Biochemist: The target is a bacterial Uma2 family endonuclease, possibly just one domain of it, and the binder is a nanobody.

Target sequence: MRLEARGGEATIEDLYREPGKAELVNGRIVRMPSASGLHGYAGLQIAASLTAYARRAGVGHALGDNVGFIVNLPHRKSFCPDAAYHLGPLTMEFAEGAPVFAVEVRSKSDYGPVAERRMAAKRADYFAAGTQVVWDVDLLGADVVRVHRASDPDRPRVDRRGERAEAEPALPGWSIPVDELFP

Starting nanobody: QVQLVESGGGLVQAGGSLRLSCAASGSDFSLNGMGWYRQAPGKQRELVAAINNFGIIDYADSVKGRFTISRGNAKNTVYLQMNSLSVEDTAVYYCAAFVLEYNYGKGIYTIKAYWGQGTQVTVSS

Here is the predicted structure of the unmutated complex.
Amino acid sequence: MRLEARGGEATIEDLYREPGKAELVNGRIVRMPSASGLHGYAGLQIAASLTAYARRAGVGHALGDNVGFIVNLPHRKSFCPDAAYHLGPLTMEFAEGAPVFAVEVRSKSDYGPVAERRMAAKRADYFAAGTQVVWDVDLLGADVVRVHRASDPDRPRVDRRGERAEAEPALPGWSIPVDELFP
Amino acid sequence: QVQLVESGGGLVQAGGSLRLSCAASGSDFSLNGMGWYRQAPGKQRELVAAINNFGIIDYADSVKGRFTISRGNAKNTVYLQMNSLSVEDTAVYYCAAFVLEYNYGKGIYTIKAYWGQGTQVTVSS
């Protein structure tokens, strides 16, 4: 899924004008489809848990779906994760800088070797921009949460139903039962 | 750098009470939240209660109505009043403090948590 550029490279101003969920990648606006109900539910449950964490930590903010994060990588200028934790101030602009923790929930098209490489490349972009932990959330499989850390990005911790997932070292002391991602 | 010292643990009969204290030293005005976590043998560490610099409090469901967290006036100290204790409350209780820290290697802010050594609470039936 992508939006082809016209008349040169797309800008952040173009991203602001985009009516749906999108990211600015390789000079192009890349649109994202609407989330399924289960996808949206899981994202909301994670963001709610992050909100409770923000209250007790006294720093940072939990953010839900469809928030733009502006970054300055050569080939990627924004992210739009399914949930996030950000330590910068919030204004009526897109968030500046990468979130310290980002959540990516798989859609049905996110399986197979091509999809795995694409998702790994996106995680590498997150880490290059300063994100410490990225979750790869798979609601259809047994390995529900893959916790990828900037320090060892290709060796994720896997958490399943009946277990708790965490975001160390990004969010010290935070965890959520994997079962809470499901109705 | 922050150092945390817990006190007030011990052995108590079911139905009894204990009061835990935690004092933070070495902190300046960057200390943003403090709280209590516990870990029973073979279990993961879990939240008990936390309070931030604005007085916002968060309790685990398992302790609501029985435990009360409070903050010392003008001091980096928190207390945990633990009432109606049961055997399931037996654990090592850790004080934690949260600080916003700039990571010069990554050029970003991060959250740093400091943990105390822990104090044992044992509830006998």
């Amino acid at each position: 899924m992508r939006l082809e550029a016209r008349g040169g490279e797309a800008t952040i101003e173009d991203l602001y004008r985009e009516p749906g969920k999108a990211e600015l990648v390789n000079g192009r606006i890349v649109r994202m489809p609407s989330a399924s109900g289960l996808h949206g539910y899981a994202g909301l449950q994670i963001a709610a848990s992050l909100t409770a964490y923000a209250r007790r930590a006294g720093v940072g903010h939990a953010l839900g779906d469809n928030v733009g994060f502006i970054v300055n990588l050569p080939h990627r200028k924004s992210f739009c994760p399914d949930a996030a934790y950000h330590l910068g101030p919030l204004t009526m602009e897109f968030a500046e800088g990468a979130p310290v923790f980002a959540v990516e929930v798989r859609s049905k098209s996110d399986y197979g070797p091509v999809a795995e490489r694409r998702m790994a490349a996106k995680r590498a972009d997150y880490f290059a921009a300063g994100t410490q932990v990225v979750w790869d959330v798979d609601l259809l499989g047994a390995d529900v949460v893959r916790v990828h850390r900037a320090s060892d990005p290709d060796r994720p911790r896997v958490d399943r139903r009946g277990e708790r997932a965490e975001a160390e070292p990004a969010l010290p002391g935070w965890s959520i039962p994997v079962d809470e991602l499901f109705p | 750098q922050v150092q945390l010292v817990e006190s007030g643990g011990g052995l108590v009969q079911a139905g009894g009470s204990l009061r835990l204290s935690c004092a933070a030293s070495g902190s300046d005005f960057s200390l943003n939240g403090m709280g209590w976590y516990r870990q029973a043998p073979g279990k993961q560490r879990e939240l008990v209660a936390a309070i931030n610099n604005f007085g916002i409090i968060d309790y685990a469901d398992s302790v609501k109505g029985r435990f009360t967290i409070s903050r010392g006036n003008a001091k980096n100290t928190v207390y945990l009043q633990m009432n109606s204790l049961s055997v399931e409350d037996t654990a090592v209780y850790y004080c934690a403090a949260f600080v916003l820290e700039y990571n010069y290697g990554k050029g970003i802010y991060t959250i740093k948590a400091y943990w105390g050594q822990g104090t044992q609470v044992t509830v006998s039936s």

Where is the site?

Structural biologist: It spans the target's helix around R55, R56 and A57, loop residues including V59, L87, G130, R164 and P172, and nearby strands. Numbering runs sequentially along each chain, without an antibody scheme. All structures and binding effects here are computed, and it would take experiments to confirm them.

Biochemist: What does the first trial, F98→W/I111→T in CDR3, do?

Structural biologist: F98 rests on target A57 and P172, and I111 on target V59, L87 and P172. The pair brings a large predicted loss, with no reliable pose. Crowding at 98 or added polarity at 111 could be responsible. The start remains our working design.

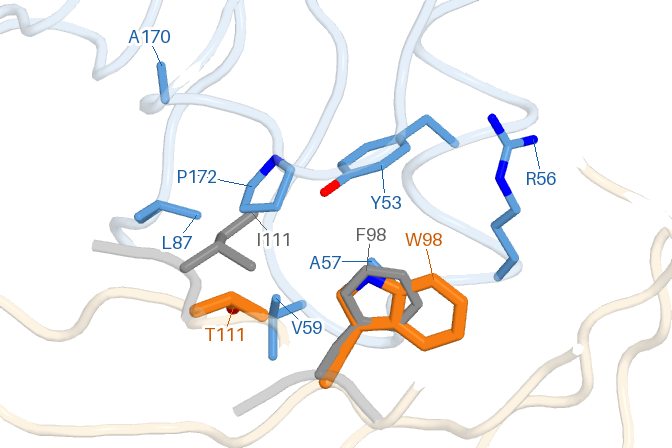
F98→W/I111→T is overlaid on the earlier pose near target A57, V59, L87 and P172, with old side chains gray, new ones orange and target residues blue. Throughout, dashed lines are the polar contacts of just the one model drawn; the description keeps to bonds found in a majority of the models.

Biochemist: And F98→Y alone?

Structural biologist: This adds a hydroxyl to the ring touching target A57 and P172. Predicted binding is about the same, so F98 stays. Tyrosine meets target Y53 and A57, and binder I111 gains target Y85, perhaps an even trade.

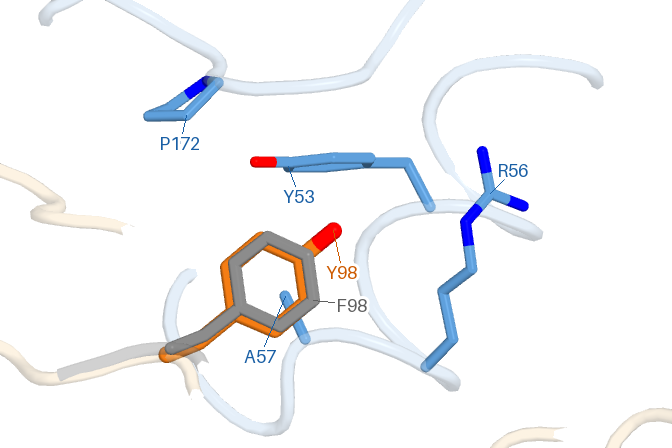
F98→Y is shown with target Y53, A57 and P172.

Biochemist: What about A50→W/T110→Y?

Structural biologist: A50 in CDR2 lies against target R56, while T110 in CDR3 grazes target L87 and Q132. The variant performs similarly in silico and is not kept. Tryptophan only brushes target R56 and A57, and tyrosine stays as peripheral as threonine, so the rings seem to add little useful surface.

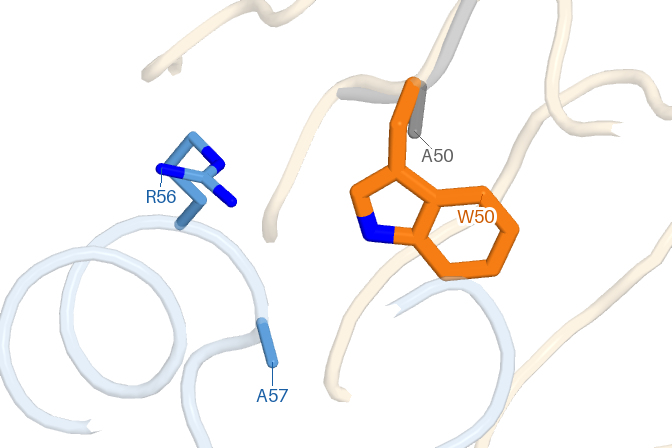
A50→W appears beside target R56 and A57, with the old binder overlaid on the new pose.

Biochemist: How does F98→L/I111→L fare?

Structural biologist: The original pair covers target A57, V59, L87 and P172. Predicted binding is stronger, and this becomes the working design. L98 keeps target A57 and P172, while L111 meets target Y53, L87 and P172. Leucines may fit this hydrophobic patch more comfortably, though neither can be credited alone.

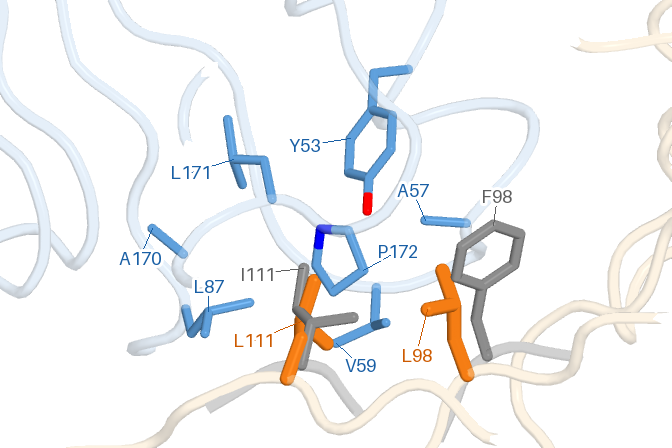
F98→L/I111→L is shown among target Y53, A57, L87 and P172.

Biochemist: What happens with G33→W in CDR1?

Structural biologist: G33 makes only glancing contact with target R56 and A57. Predicted affinity is far lower, so glycine stays. No dependable pose emerges, but the double ring may be too large for the space beside the helix.

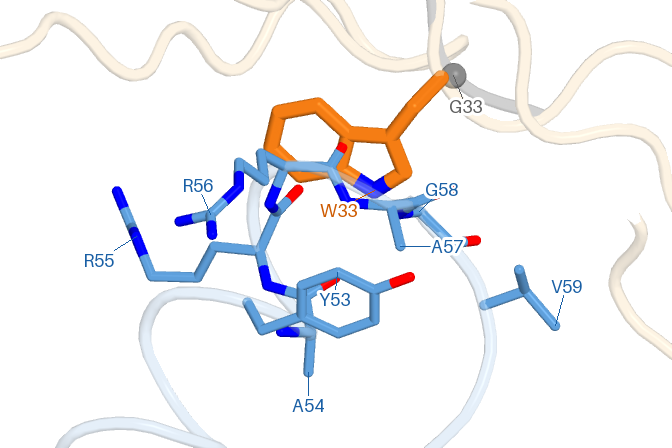
G33→W is overlaid on the earlier pose beside target Y53 through V59.

Biochemist: And N52→G/L100→M?

Structural biologist: N52 in CDR2 hydrogen-bonds to the target's R55 backbone and touches its G58. L100 in CDR3 sits on target V59 and L87. The pair is predicted to weaken binding and is dropped. Methionine keeps both partners, whereas glycine merely skims target R55 and R56. The missing hydrogen bond is a plausible cause, although the trial doesn't isolate it.

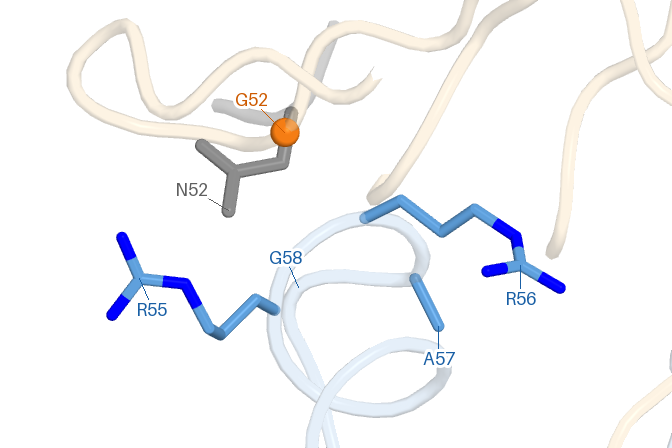
N52→G is shown alongside target R55 through G58.

Biochemist: Does F29→S matter?

Structural biologist: F29 in CDR1 has no lasting contact with the target. Predicted affinity is essentially unchanged, and F29 is retained. Serine finds no partner either. Binder Q44 gains a hydrogen bond to the target's R164 backbone, without evident benefit.

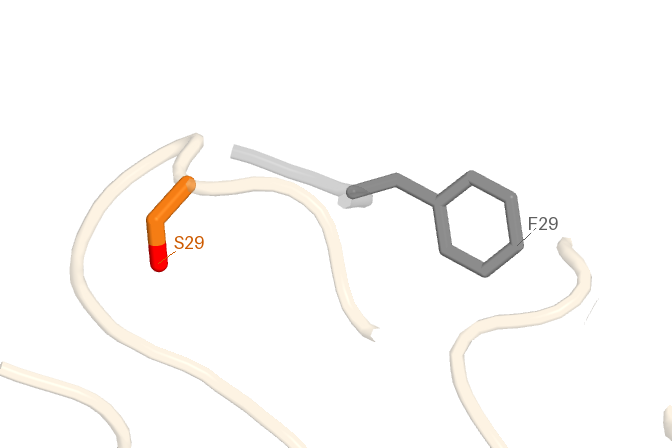
F29→S is shown with the old binder overlaid on the new pose and no target residue close enough to draw.

Biochemist: What about A50→Y?

Structural biologist: Alanine's methyl group sits against target R56. The mutant underperforms in silico and is set aside. Tyrosine hardly reaches that arginine, suggesting a poorer fit. Size alone is an incomplete explanation, since tryptophan is tolerated here in the earlier pair.

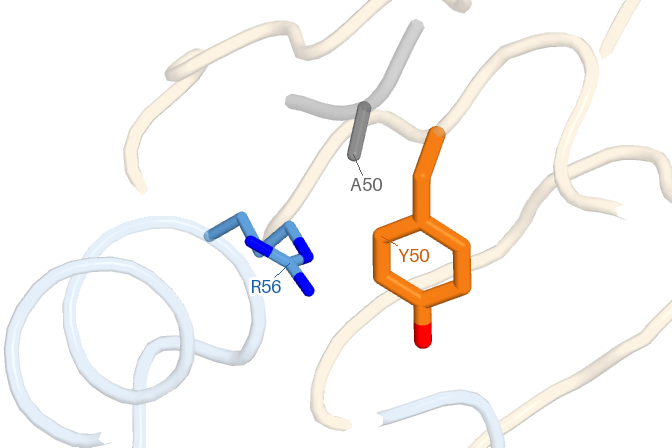
A50→Y is shown next to target R56.

Biochemist: How about I108→L/Y109→G in CDR3?

Structural biologist: I108 contacts target G130, and Y109 leans on target L87. The result is a predicted loss, so neither mutation is kept. L108 has no consistent partner and G109 only grazes target L87. Binder K106 and T110 also lose target G130 and Q132, respectively. Either mutation might loosen this stretch of loop.

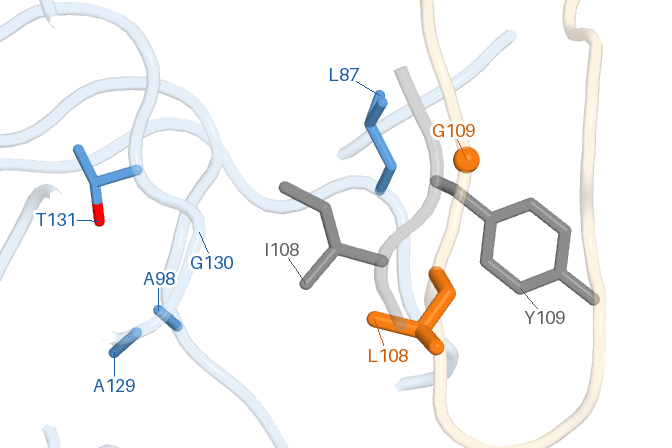
I108→L/Y109→G appears with target L87, A129 and G130.

Biochemist: And L100→F?

Structural biologist: L100 spans target V59 and L87. Predicted binding is much weaker, so leucine stays. Phenylalanine touches the same residues, while binder T110 loses target Q132 and binder L111 gains target V59. These contacts don't explain so large a drop, though a rigid ring may fit poorly.

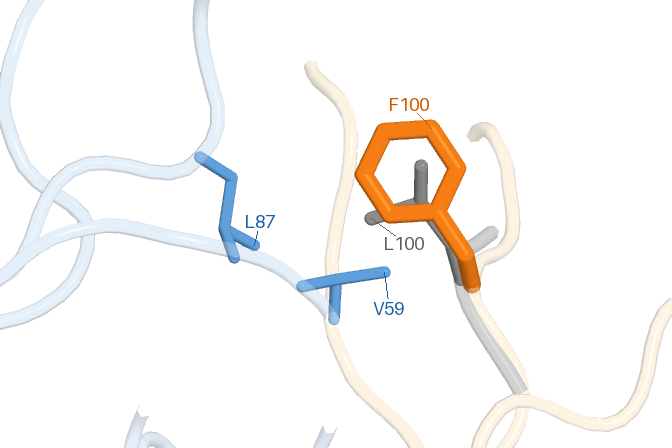
L100→F is shown with target V59 and L87.

Biochemist: What does N32→V/T110→I do?

Structural biologist: N32 in CDR1 touches target V59, and T110 now rests on target Q132. Predicted affinity is lower, and the pair is discarded. Both new residues keep those partners, but binder Y37 loses target G173, and binder L47 and A50 lose target R56. Despite new contacts from CDR2, the nanobody may sit less favorably.

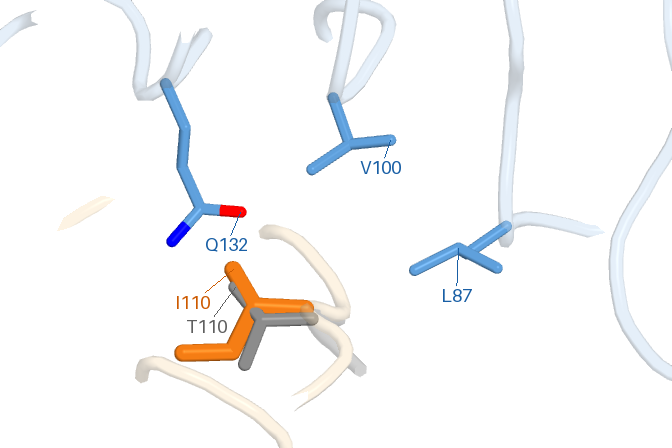
T110→I is shown near target L87, V100 and Q132.

Biochemist: What about G33→F?

Structural biologist: Glycine again just skims target R56 and A57. Predicted binding holds level, so the working design stands. Phenylalanine settles against both, while binder Y37 loses target G173. A single ring apparently fits where tryptophan does not, but brings no net advantage.

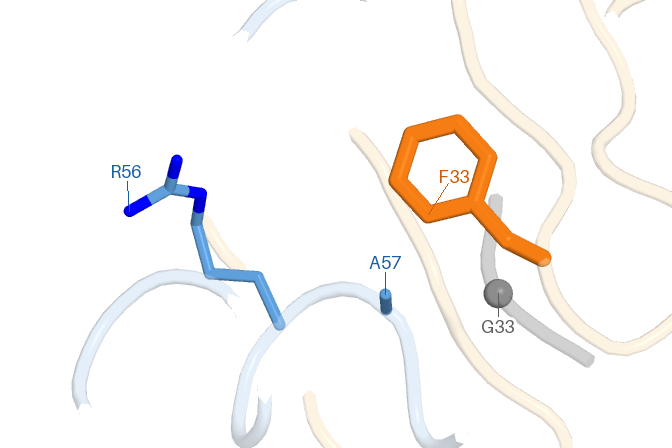
G33→F appears beside target R56 and A57.

Biochemist: And G33→S/I108→R?

Structural biologist: G33 has that same light contact with the helix, and I108 touches target G130. This variant outperforms the working design in silico and replaces it. Serine rests against target A57 and arginine keeps target G130, although binder K106 and T110 lose contacts. Serine may fill a small gap, and arginine may suit a partly exposed edge, but their contributions cannot be separated.

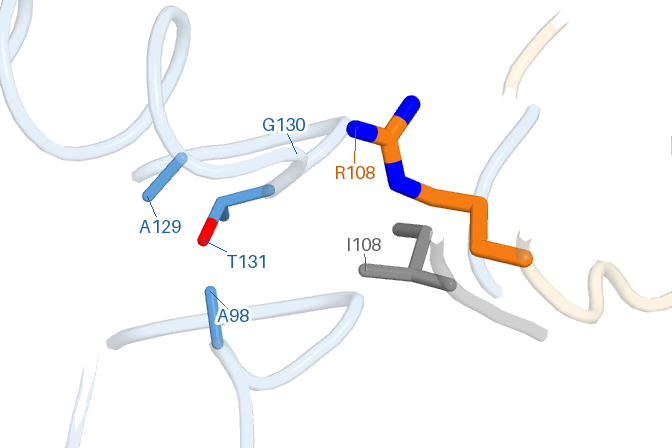
I108→R is shown with target A129, G130 and T131.

Biochemist: How does S33→F/L111→D fare?

Structural biologist: S33 touches target A57, and L111 now lies against target V59, L87 and P172. There is a large predicted loss, and the pair is dropped. No trustworthy pose is available. Since phenylalanine at 33 is tolerated earlier, suspicion falls on aspartate, whose charge would be costly to bury in a hydrophobic patch.

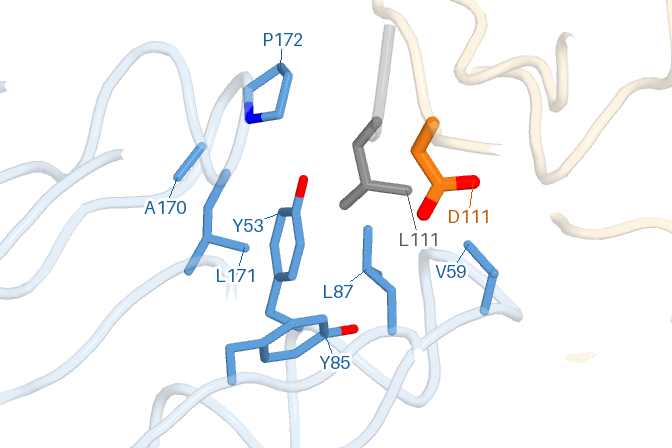
L111→D is overlaid on the earlier pose among target V59, L87 and P172.

Biochemist: What happens with A113→G in CDR3?

Structural biologist: A113 sits against target P172. The mutation is predicted to strengthen binding and joins the working design. Glycine only brushes the proline, but the binder's framework residue W115 gains contact with target G173. Removing the methyl may let the neighboring surfaces settle closer.

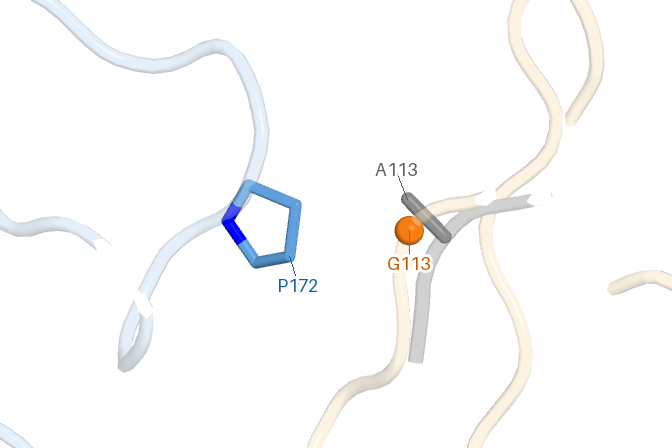
A113→G is shown beside target P172.

Biochemist: And L98→Y?

Structural biologist: L98 bridges target A57 and P172. Predicted affinity is far lower, so leucine stays. Tyrosine keeps both, adds target Y53 and hydrogen-bonds to the target's P172 backbone, so the contacts don't account for the loss. Tyrosine matches phenylalanine in the starting design, so perhaps leucine suits this spot better than either ring, or the altered surroundings leave less room.

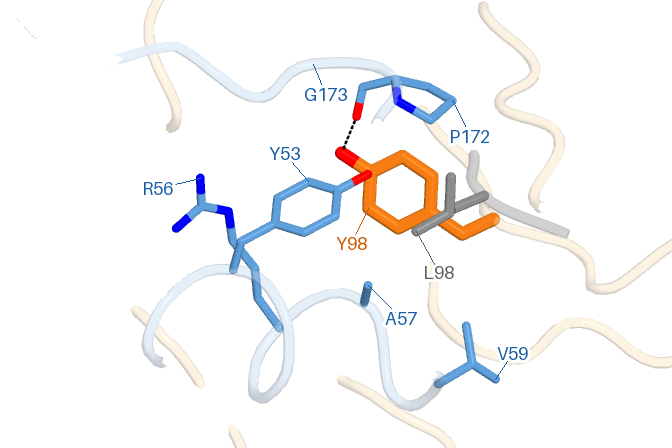
L98→Y is shown with target Y53, A57 and P172.

Biochemist: Which design is best overall?

Structural biologist: The one carrying G33→S/F98→L/I108→R/I111→L/A113→G. Its predicted binding is much stronger than the start's, and its interface is modelled with confidence.

Final nanobody: QVQLVESGGGLVQAGGSLRLSCAASGSDFSLNSMGWYRQAPGKQRELVAAINNFGIIDYADSVKGRFTISRGNAKNTVYLQMNSLSVEDTAVYYCAALVLEYNYGKGRYTLKGYWGQGTQVTVSS

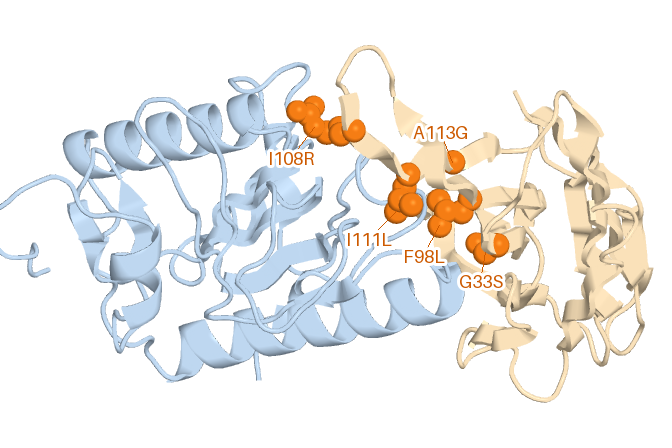
The whole final complex shows the target in pale blue and the binder in pale orange, with side chains that differ from the start as orange spheres.

Biochemist: So what does this target want from a binder?

Structural biologist: The predictions favor a hydrophobic core of binder leucines at 98, 100 and 111, covering target A57, V59, L87 and P172. Along the target helix, they favor small binder residues at 33 and 50, with binder N52 hydrogen-bonding to the target's R55 backbone and binder D58 forming a salt bridge with target R56. Around the edge, binder R108 meets target G130, framework Q44 hydrogen-bonds to the target's R164 backbone, and framework Y37 and W115 meet target G173, with glycine preferred at binder position 113.

On the binder, they argue against tryptophan at 33, tyrosine at 50, aromatic replacements for the leucines at 98 and 100, and probably polar or charged residues at 111. Paired mutations also caution against reducing N52 or Y109 to glycine. Fit appears to matter more here than extra bulk or added contacts.